A minibinder against a Mycobacteriales hydrolase

The target was a hydrolase from Mycobacteriales, possibly one domain of a larger protein, with this sequence: MNAGALIAGTAGAPTVMLIHGLASSYRVWDRVVPKIEQGADIVAAQLESEHSIERDADDAAALLRSPAVIVGHSRGGLVATALAERHPELVSALLLLCPPWSLASRLSARTPIERVLALPGVGELIWAMASPERQRAAQQSAFGPSVSVPDQFVDDLRARGRRNFVRSTQAIDTYLGARTLADRLTSLPVPTELVVGGLDARVASPAREFASVRHATVRVLPRVGHTPPWEAPDMVAEAIGRTLRSTTSATSSCNAASFGRDNTRLPGPQPLTRPYPTTNGMDHEDL

Its site comprised an exposed β-strand, the flanking loops and part of a helix, where hydrophobic side chains lay among arginines. The 64-residue binder began as: MYRPLKFPYEGNEKLIELVLEYFGNHPEEDDVVFLELKKDYFIIHFKKGYREDVEKLIKESRKR

Predicted complex (target, then binder):
């Protein structure tokens, strides 16, 4: 089994799914989970991220027992969007944190390093020779300039490895190359909020990119970089709470669209899963 | 608690840049100001104690 989840919070509360970003793990949410656990049934996905954005969305969908607010960080915001495209019945709202929104929005793609890392031989050598100190320095762009890079973030990058990093990045480019995020959201009648950082060094400011998406709002946090769940956990927790209150109000005015635990594809709450998958996903049973 | 100030985009595009630059570099507290961007207008949300800072930026945005 190559996709799993941390299960946390309060059984029977509204479901929130949390989807990590590039070269990351469910642990990016460690500062957020404690702030929302009293009001949410939490599914923090741990995805392999070696396949298409669409495949990751299907893997994430399989972790859900009921419709949920889907929260995605960075690449995970694209997975969340694809989840809504492919499984609209499972998505009550989207909360997208610093998502890349077009090919041009990817500031890190303006240097050759991603392309060099993709080269056979050369890329493998460069990756193998990168010290933890160099990897920490490279990861600074995932945070505001005054934020110390957490050890866990460097550990996650190293545990994912070169192949995962290259494939995960290529999946972003494939997904956004087909359609921009704003174009995709225009087609999705699901309530959507974007929270972006004013100091994000990896994704360009969206400015008015989402102005034509009537059901979307954008919040810009001036002092936050690329990783709001770490850098501004109170603001992320408040956004989740606000989204849950708004979807709960809409659901209580609907009749049969709201379901209890009897309408489920998954068993009850699960123990903690491993942070990273171990088996291959080819010809393997899905979760 | 955040106080809202609402602005049309026309005539106020510079204000967005000034708010992001000023509060992005503010050293004392996090999360004291944020922007909410809508189709035809935006909102500056600020905590008590930052009204004078916001008003200064509004004045600065209107200088020719």
């Amino acid at each position: 089994m190559n996709a799993g989840a941390l299960i946390a919070g309060t059984a029977g509360a509204p479901t929130v799914m949390l989807i990590h970003g590039l070269a990351s793990s469910y642990r990016v949410w460690d500062r957020v989970v404690p702030k929302i656990e009293q009001g949410a049934d939490i599914v923090a996905a741990q995805l392999e991220s070696e396949h298409s954005i669409e495949r990751d969305a299907d893997d994430a969908a399989a972790l859900l027992r009921s419709p949920a607010v889907i929260v995605g960080h960075s690449r995970g915001g694209l997975v969340a969007t694809a989840l809504a495209e492919r499984h609209p019945e499972l998505v009550s709202a989207l909360l997208l944190l610093c998502p890349p929104w077009s090919l041009a929005s990817r500031l890190s793609a303006r240097t050759p390093i991603e392309r060099v890392l993709a080269l056979p031989g050369v890329g493998e050598l460069i990756w193998a020779m990168a010290s933890p100190e160099r990897q920490r320095a490279a990861q600074q762009s995932a945070f505001g300039p005054s934020v110390s890079v957490p050890d866990q973030f460097v550990d996650d990058l190293r545990a994912r490895g070169r192949r995962n990093f290259v494939r995960s990045t290529q999946a972003i480019d494939t997904y956004l190359g087909a359609r921009t995020l704003a174009d995709r959201l225009t087609s999705l009648p699901v309530p959507t909020e974007l929270v972006v950082g004013g100091l994000d060094a990896r994704v360009a400011s969206p400015a008015r990119e989402f102005a034509s998406v009537r059901h979307a709002t954008v919040r810009v946090l001036p002092r936050v970089g690329h990783t709001p769940p770490w850098e501004a956990p109170d603001m992320v927790a408040e956004a989740i709470g606000r989204t849950l209150r708004s979807t709960t109000s809409a659901t209580s005015s609907c009749n049969a669209a709201s379901f209890g635990r009897d309408n489920t594809r998954l068993p009850g709450p699960q123990p903690l899963t491993r942070p990273y998958p171990t088996t291959n996903g080819m010809d393997h049973e899905d979760l | 608690m955040y106080r809202p100030l609402k602005f049309p985009y026309e005539g106020n595009e510079k204000l967005i840049e000034l708010v992001l630059e000023y509060f992005g570099n503010h050293p004392e507290e996090d999360d004291v100001v944020f922007l909410e961007l809508k189709k035809d207008y935006f909102i500056i949300h600020f905590k008590k104690g930052y009204r004078e800072d916001v008003e200064k930026l509004i004045k600065e945005s209107r200088k020719r």

All structures and outcomes here were computed, so every change in binding is a prediction rather than a measurement. Residues numbered up to 64 belong to the binder, and those with higher numbers to the target.

In the starting model, Leu35 and Leu37 of the binder's second strand paired through backbone hydrogen bonds with target Val220 and Val218. The first helix lay against Pro222, and the following loop met Arg223. Each variant was compared with the parent, the best design at that point.

The first variant combined Lys6Gln, His26Asp and Lys59Glu, and was predicted to bind more weakly. Loop residue 26 kept its backbone hydrogen bond to Arg223, while positions 6 and 59, in the first strand and second helix, had no lasting target contact before or after. The binder shifted on the site, but the contacts did not explain the loss.

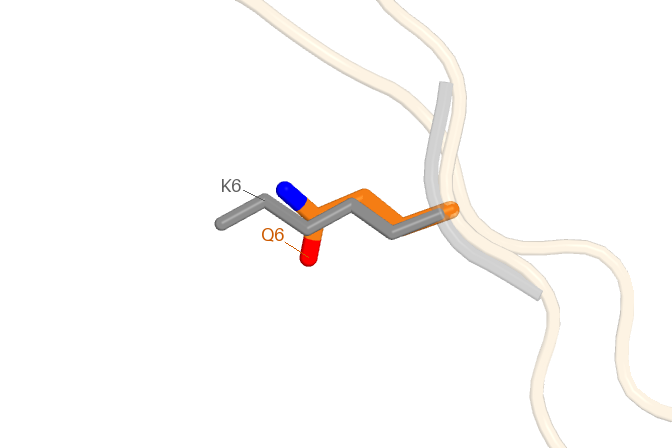
Lys6Gln is shown with the old side chain gray and the new orange; target residues, blue in close-ups, are too distant to appear. In every panel, a dashed line is a polar contact in that particular model; the discussion ignores those that don't recur across predictions.

Gly11Glu with Lys39Asn gave a predicted gain and became the parent. Loop position 11 stayed clear of the target. Lys39, just beyond the second strand, had rested against Ala211; asparagine hydrogen-bonded to that residue's backbone and kept its own backbone bond to Arg208. Pro27 also gained a backbone bond to Arg223. A short amide plausibly suited the target's exposed main chain, although neither edit was tested alone.

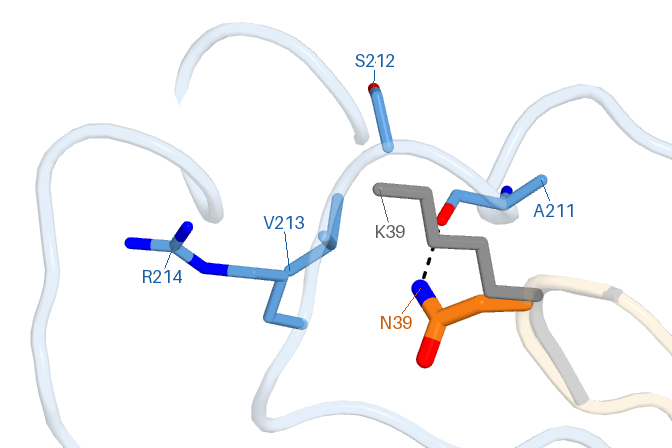
Lys39Asn is shown with target Ala211, Ser212, Val213 and Arg214.

Tyr9Gln, Pro27Gln and Phe34Glu together brought a large predicted loss, and the binder could no longer be placed reliably. In the parent, loop residue Tyr9 had leaned on Arg208, Pro27 had bonded to Arg223, and strand residue Phe34 had covered Arg219, Leu221 and Met235. Removing aromatic surface and setting a charge against a largely hydrophobic patch were possible causes.

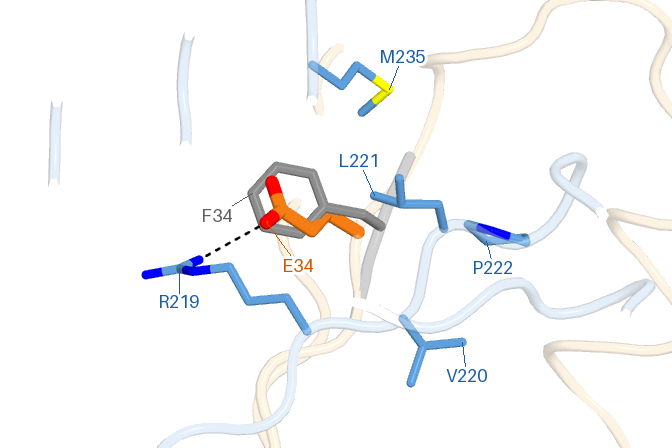
Phe34Glu is shown with target Arg219, Leu221 and Met235.

Phe23Trp with Pro27Gln was predicted to be severely damaging, again leaving no dependable model of the complex. Phe23, in the first helix, had rested on Pro222, where tryptophan may have been too bulky. However, Pro27Gln was shared with the preceding variant and could have contributed to both losses.

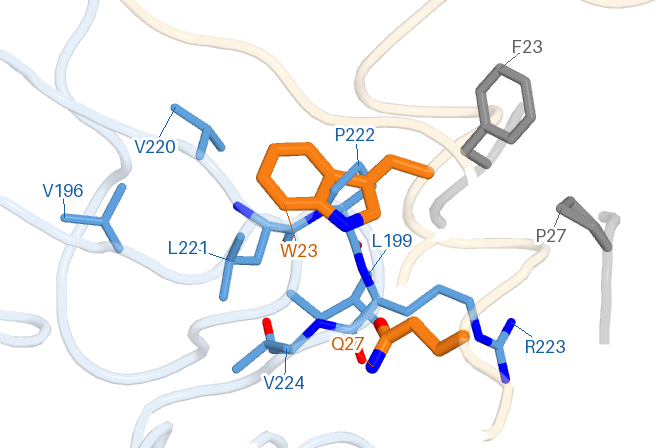
Phe23Trp and Pro27Gln are laid onto the parent's pose near target Pro222 and Arg223.

A variant with Val33Ser and Phe34Ile, both in the second strand, was predicted to bind far more weakly. Position 33 remained at the margin of Pro222, and Ile34 held Leu221 and Met235 but released Arg219, which formed a salt bridge with Glu36. Pro27 and Asp30 lost their links to Arg223, and Lys38 left Thr217. Either edit might have unsettled the strand.

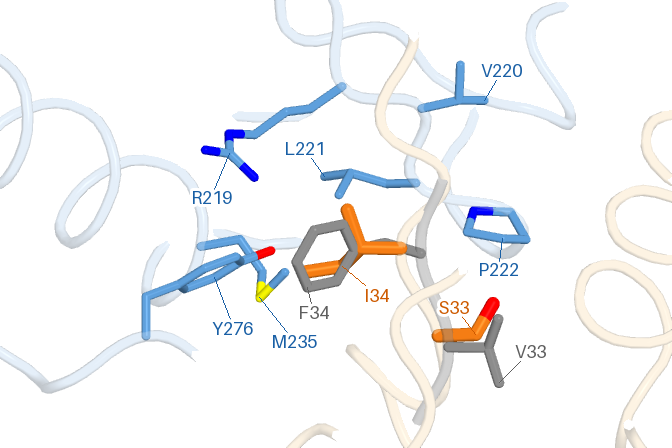
Val33Ser and Phe34Ile are shown near target Arg219 to Pro222 and Met235, with the old binder laid onto the new pose.

A large predicted loss followed Leu35Ile, Asn39Asp and Leu57Ile. Ile35 preserved the strand pairing with Val220, and position 57 in the second helix stayed out of the interface. Asp39 exchanged the hydrogen bonds to Arg208 and Ala211 for a salt bridge with Arg214. Aspartate lacks asparagine's side-chain hydrogen-bond donor, which may have mattered, though the isoleucines could also have disturbed the fold.

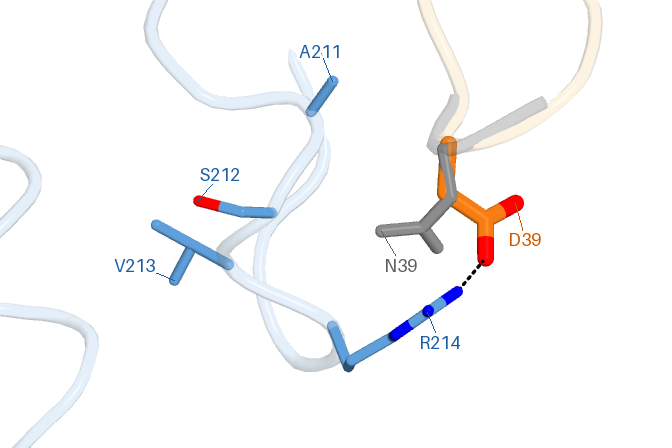
Asn39Asp is shown beside target Ala211 to Arg214.

Phe23Gln with Glu28Tyr was predicted to be highly damaging and yielded no trustworthy binding arrangement. Loop residue Glu28 had only grazed Arg223, so removal of the ring lying on Pro222 seemed the likelier cause. Aromatic faces generally associate well with proline.

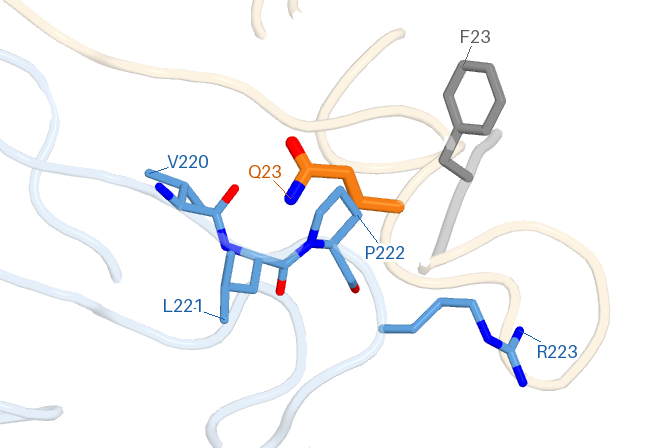
Phe23Gln is laid onto the parent's pose beside target Val220 to Arg223.

Phe34Ile alone was predicted to be tolerated, and the parent was retained. Isoleucine reached Arg219, Leu221 and Met235, as the ring had. Glu36 gained a salt bridge to Arg219, while Lys38 lost Thr217 and Asn39 its backbone bond to Arg208. An aliphatic side chain apparently sufficed, implicating Val33Ser, alone or in combination, in the earlier loss.

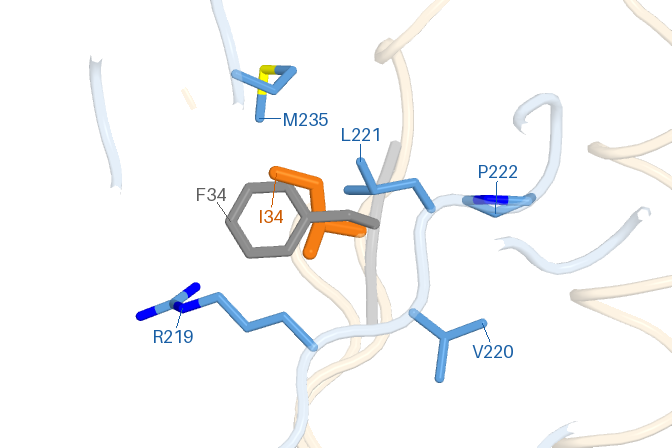
Phe34Ile is shown with target Arg219, Leu221 and Met235.

Glu28Pro left predicted binding about the same and was not adopted. Proline, like glutamate, merely brushed Arg223. The links from Pro27 and Asp30 to Arg223 disappeared, as did that from Lys38 to Thr217, suggesting that these contacts, including the Asp30 salt bridge, contributed little.

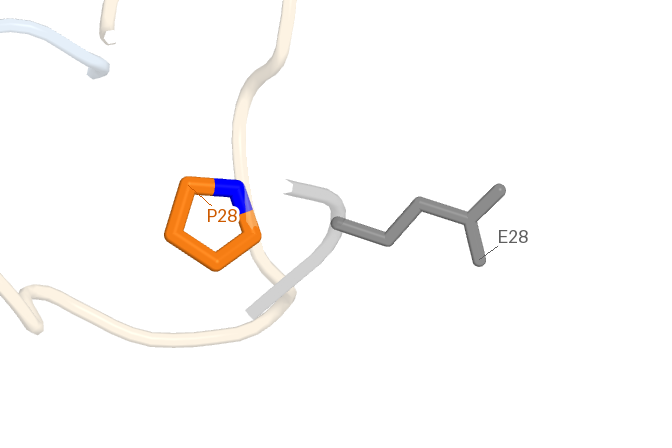
Glu28Pro is shown with no target residue close enough to draw.

Leu20Val, Glu28Pro and Asp30Ile together were predicted to be advantageous, and all were carried forward. In place of the aspartate's salt bridge, Ile30 nestled among Arg223, Val224, Glu231 and Ala232. Pro28 took over from Pro27 in bonding through its backbone to Arg223. In the first helix, residue 20 traded Val220 and Pro222 for Gly198, and Glu13 gained a salt bridge to Arg208. Phe34 lost Met235, and Asn39 its bond to Arg208. Nonpolar packing at position 30 may have been worth more than an ion pair, but that edit was not isolated.

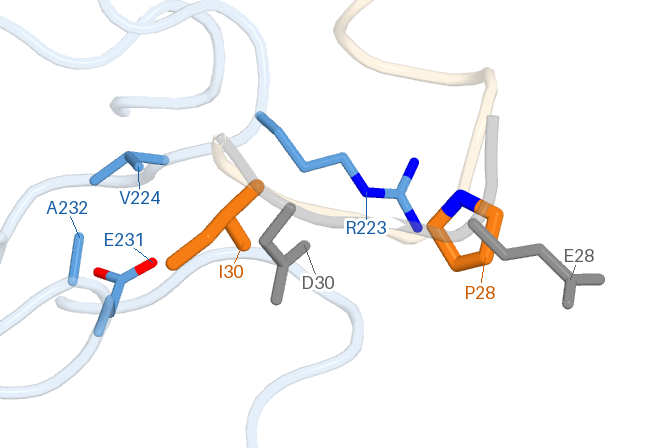
Asp30Ile and Glu28Pro are shown with target Arg223, Val224, Glu231 and Ala232.

His26Phe was predicted to be neutral and was not kept. Either ring only skimmed Arg223, consistent with a loop side chain that contributed little to the interface.

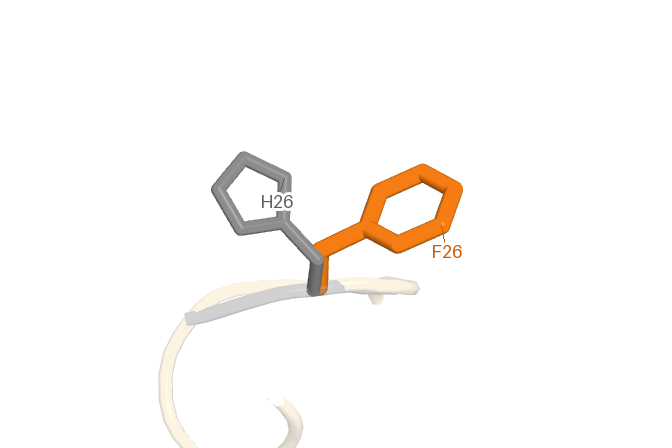
His26Phe is shown with no target residue within drawing range.

Glu13Trp with Gly24Glu, both in the first helix, produced a large predicted loss, with no credible placement on the target. Tryptophan could not replace the salt bridge to Arg208. Gly24 had bonded through its backbone to Arg223, and a side chain there may have crowded the target or strained a conformation suited to glycine.

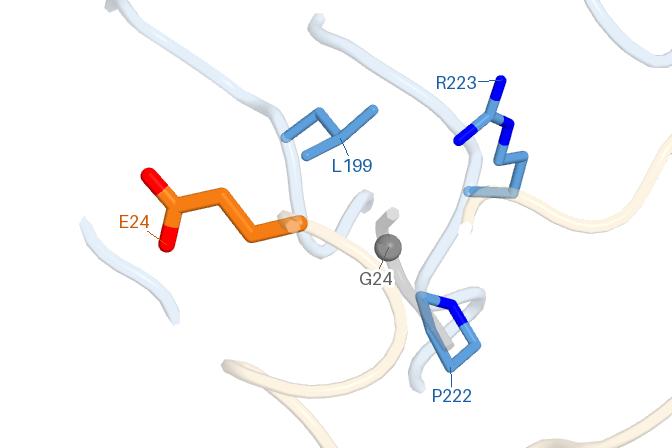
Gly24Glu is laid onto the parent's pose near target Leu199, Pro222 and Arg223.

With Glu13Gln, Val20Tyr and Pro28Gln, the design was predicted to bind much more weakly. Gln13 no longer engaged Arg208, Tyr20 met Val220 instead of Gly198, and Gln28 lost the backbone bond to Arg223. Asn39 also lost a hydrogen bond that the parent made to the Val213 backbone. Loss of charge at 13 and added bulk at 20 were both plausible causes.

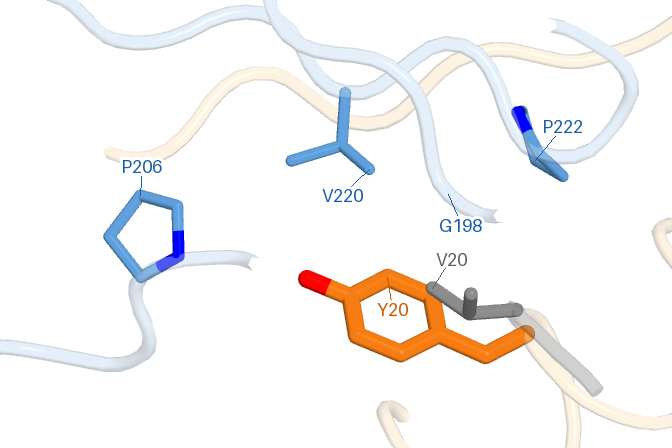
Val20Tyr is shown with target Gly198, Pro206, Val220 and Pro222.

Leu37Met with Asn39His was predicted to be tolerated but did not replace the parent. Met37 kept its backbone pairing and packing with Val218, while giving up Ala207 and Val220. His39 retained the bond to the Ala211 backbone and bonded to Arg214 instead of Val213, and Glu36 reached Thr217. Both replacements seemed to preserve the essential chemistry.

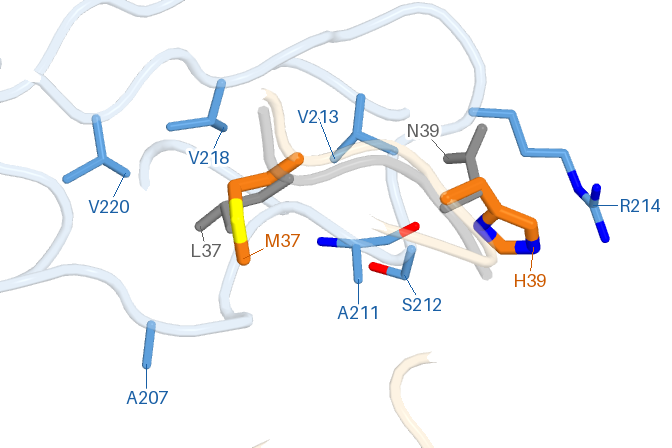
Leu37Met and Asn39His are shown with target Ala207, Ala211, Arg214, Val218 and Val220.

Pro27Val gave a predicted gain and became the parent. Both residues made only glancing contact with Arg223, so the contacts did not explain the improvement. Freeing the loop from proline's backbone restraint was one possibility.

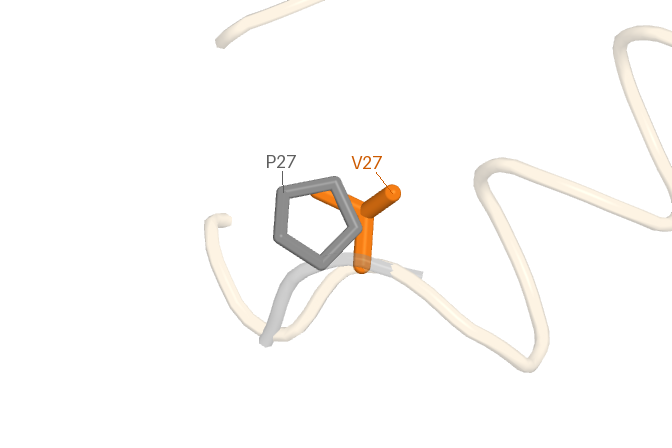
Pro27Val is shown with no target residue near enough to appear.

Phe23His with Pro28Ile was predicted to be strongly damaging. His23 still lay on Pro222, and both new residues made backbone hydrogen bonds to Arg223. However, the binder shifted, and Asn39 lost its bonds to Ala211 and Val213. Gains at one end of the interface may have come at the other's expense.

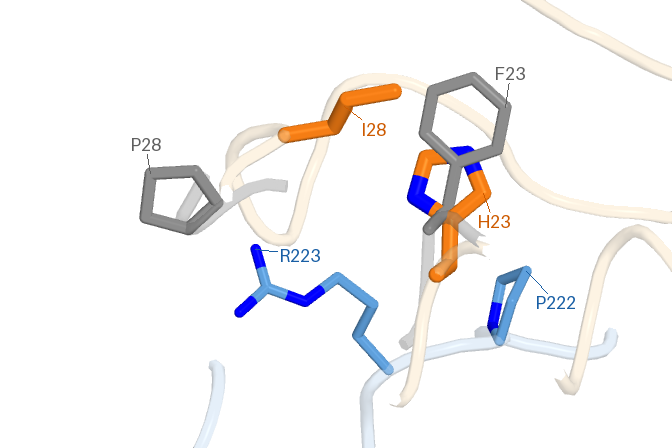
Phe23His and Pro28Ile are shown with target Pro222 and Arg223, the old binder laid onto the new pose.

The best design was therefore the Pro27Val variant, which also carried Gly11Glu, Leu20Val, Glu28Pro, Asp30Ile and Lys39Asn. It had a confidently modelled interface and was predicted to bind far more tightly than the starting design. Its sequence was: MYRPLKFPYEENEKLIELVVEYFGNHVPEIDVVFLELKNDYFIIHFKKGYREDVEKLIKESRKR

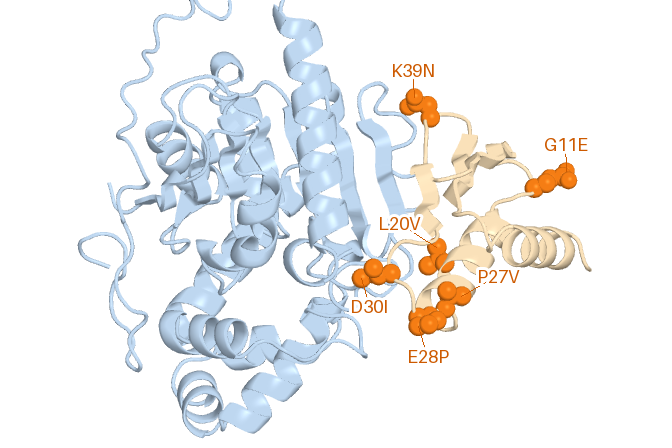
The final complex is shown with the target pale blue, the binder pale orange and side chains differing from the start as orange spheres.

The predictions favored a binder that paired its backbone with target Val218 and Val220 through hydrophobic residues at 37 and 35, with phenylalanine or isoleucine at 34 over Arg219 and Leu221. At one end they favored Phe23 on Pro222, Gly24 bonded to Arg223, valine at 27 and, as a set, Val20, Pro28 and a nonpolar Ile30 reaching Val224 and Ala232. At the other, they favored Tyr9 and an acidic Glu13 beside Arg208, and a hydrogen-bond donor at 39, asparagine or histidine, facing the Ala211 backbone.

The changes to avoid, all inferred from combined edits, were replacing Phe23, Gly24 or Glu13, and introducing tyrosine at 20, glutamine at 27, serine at 33 or an acidic residue at 34 or 39. Despite the site's arginines, a new salt bridge did not ensure a predicted gain, and the models appeared to depend more on backbone hydrogen bonds and well-fitted nonpolar surfaces.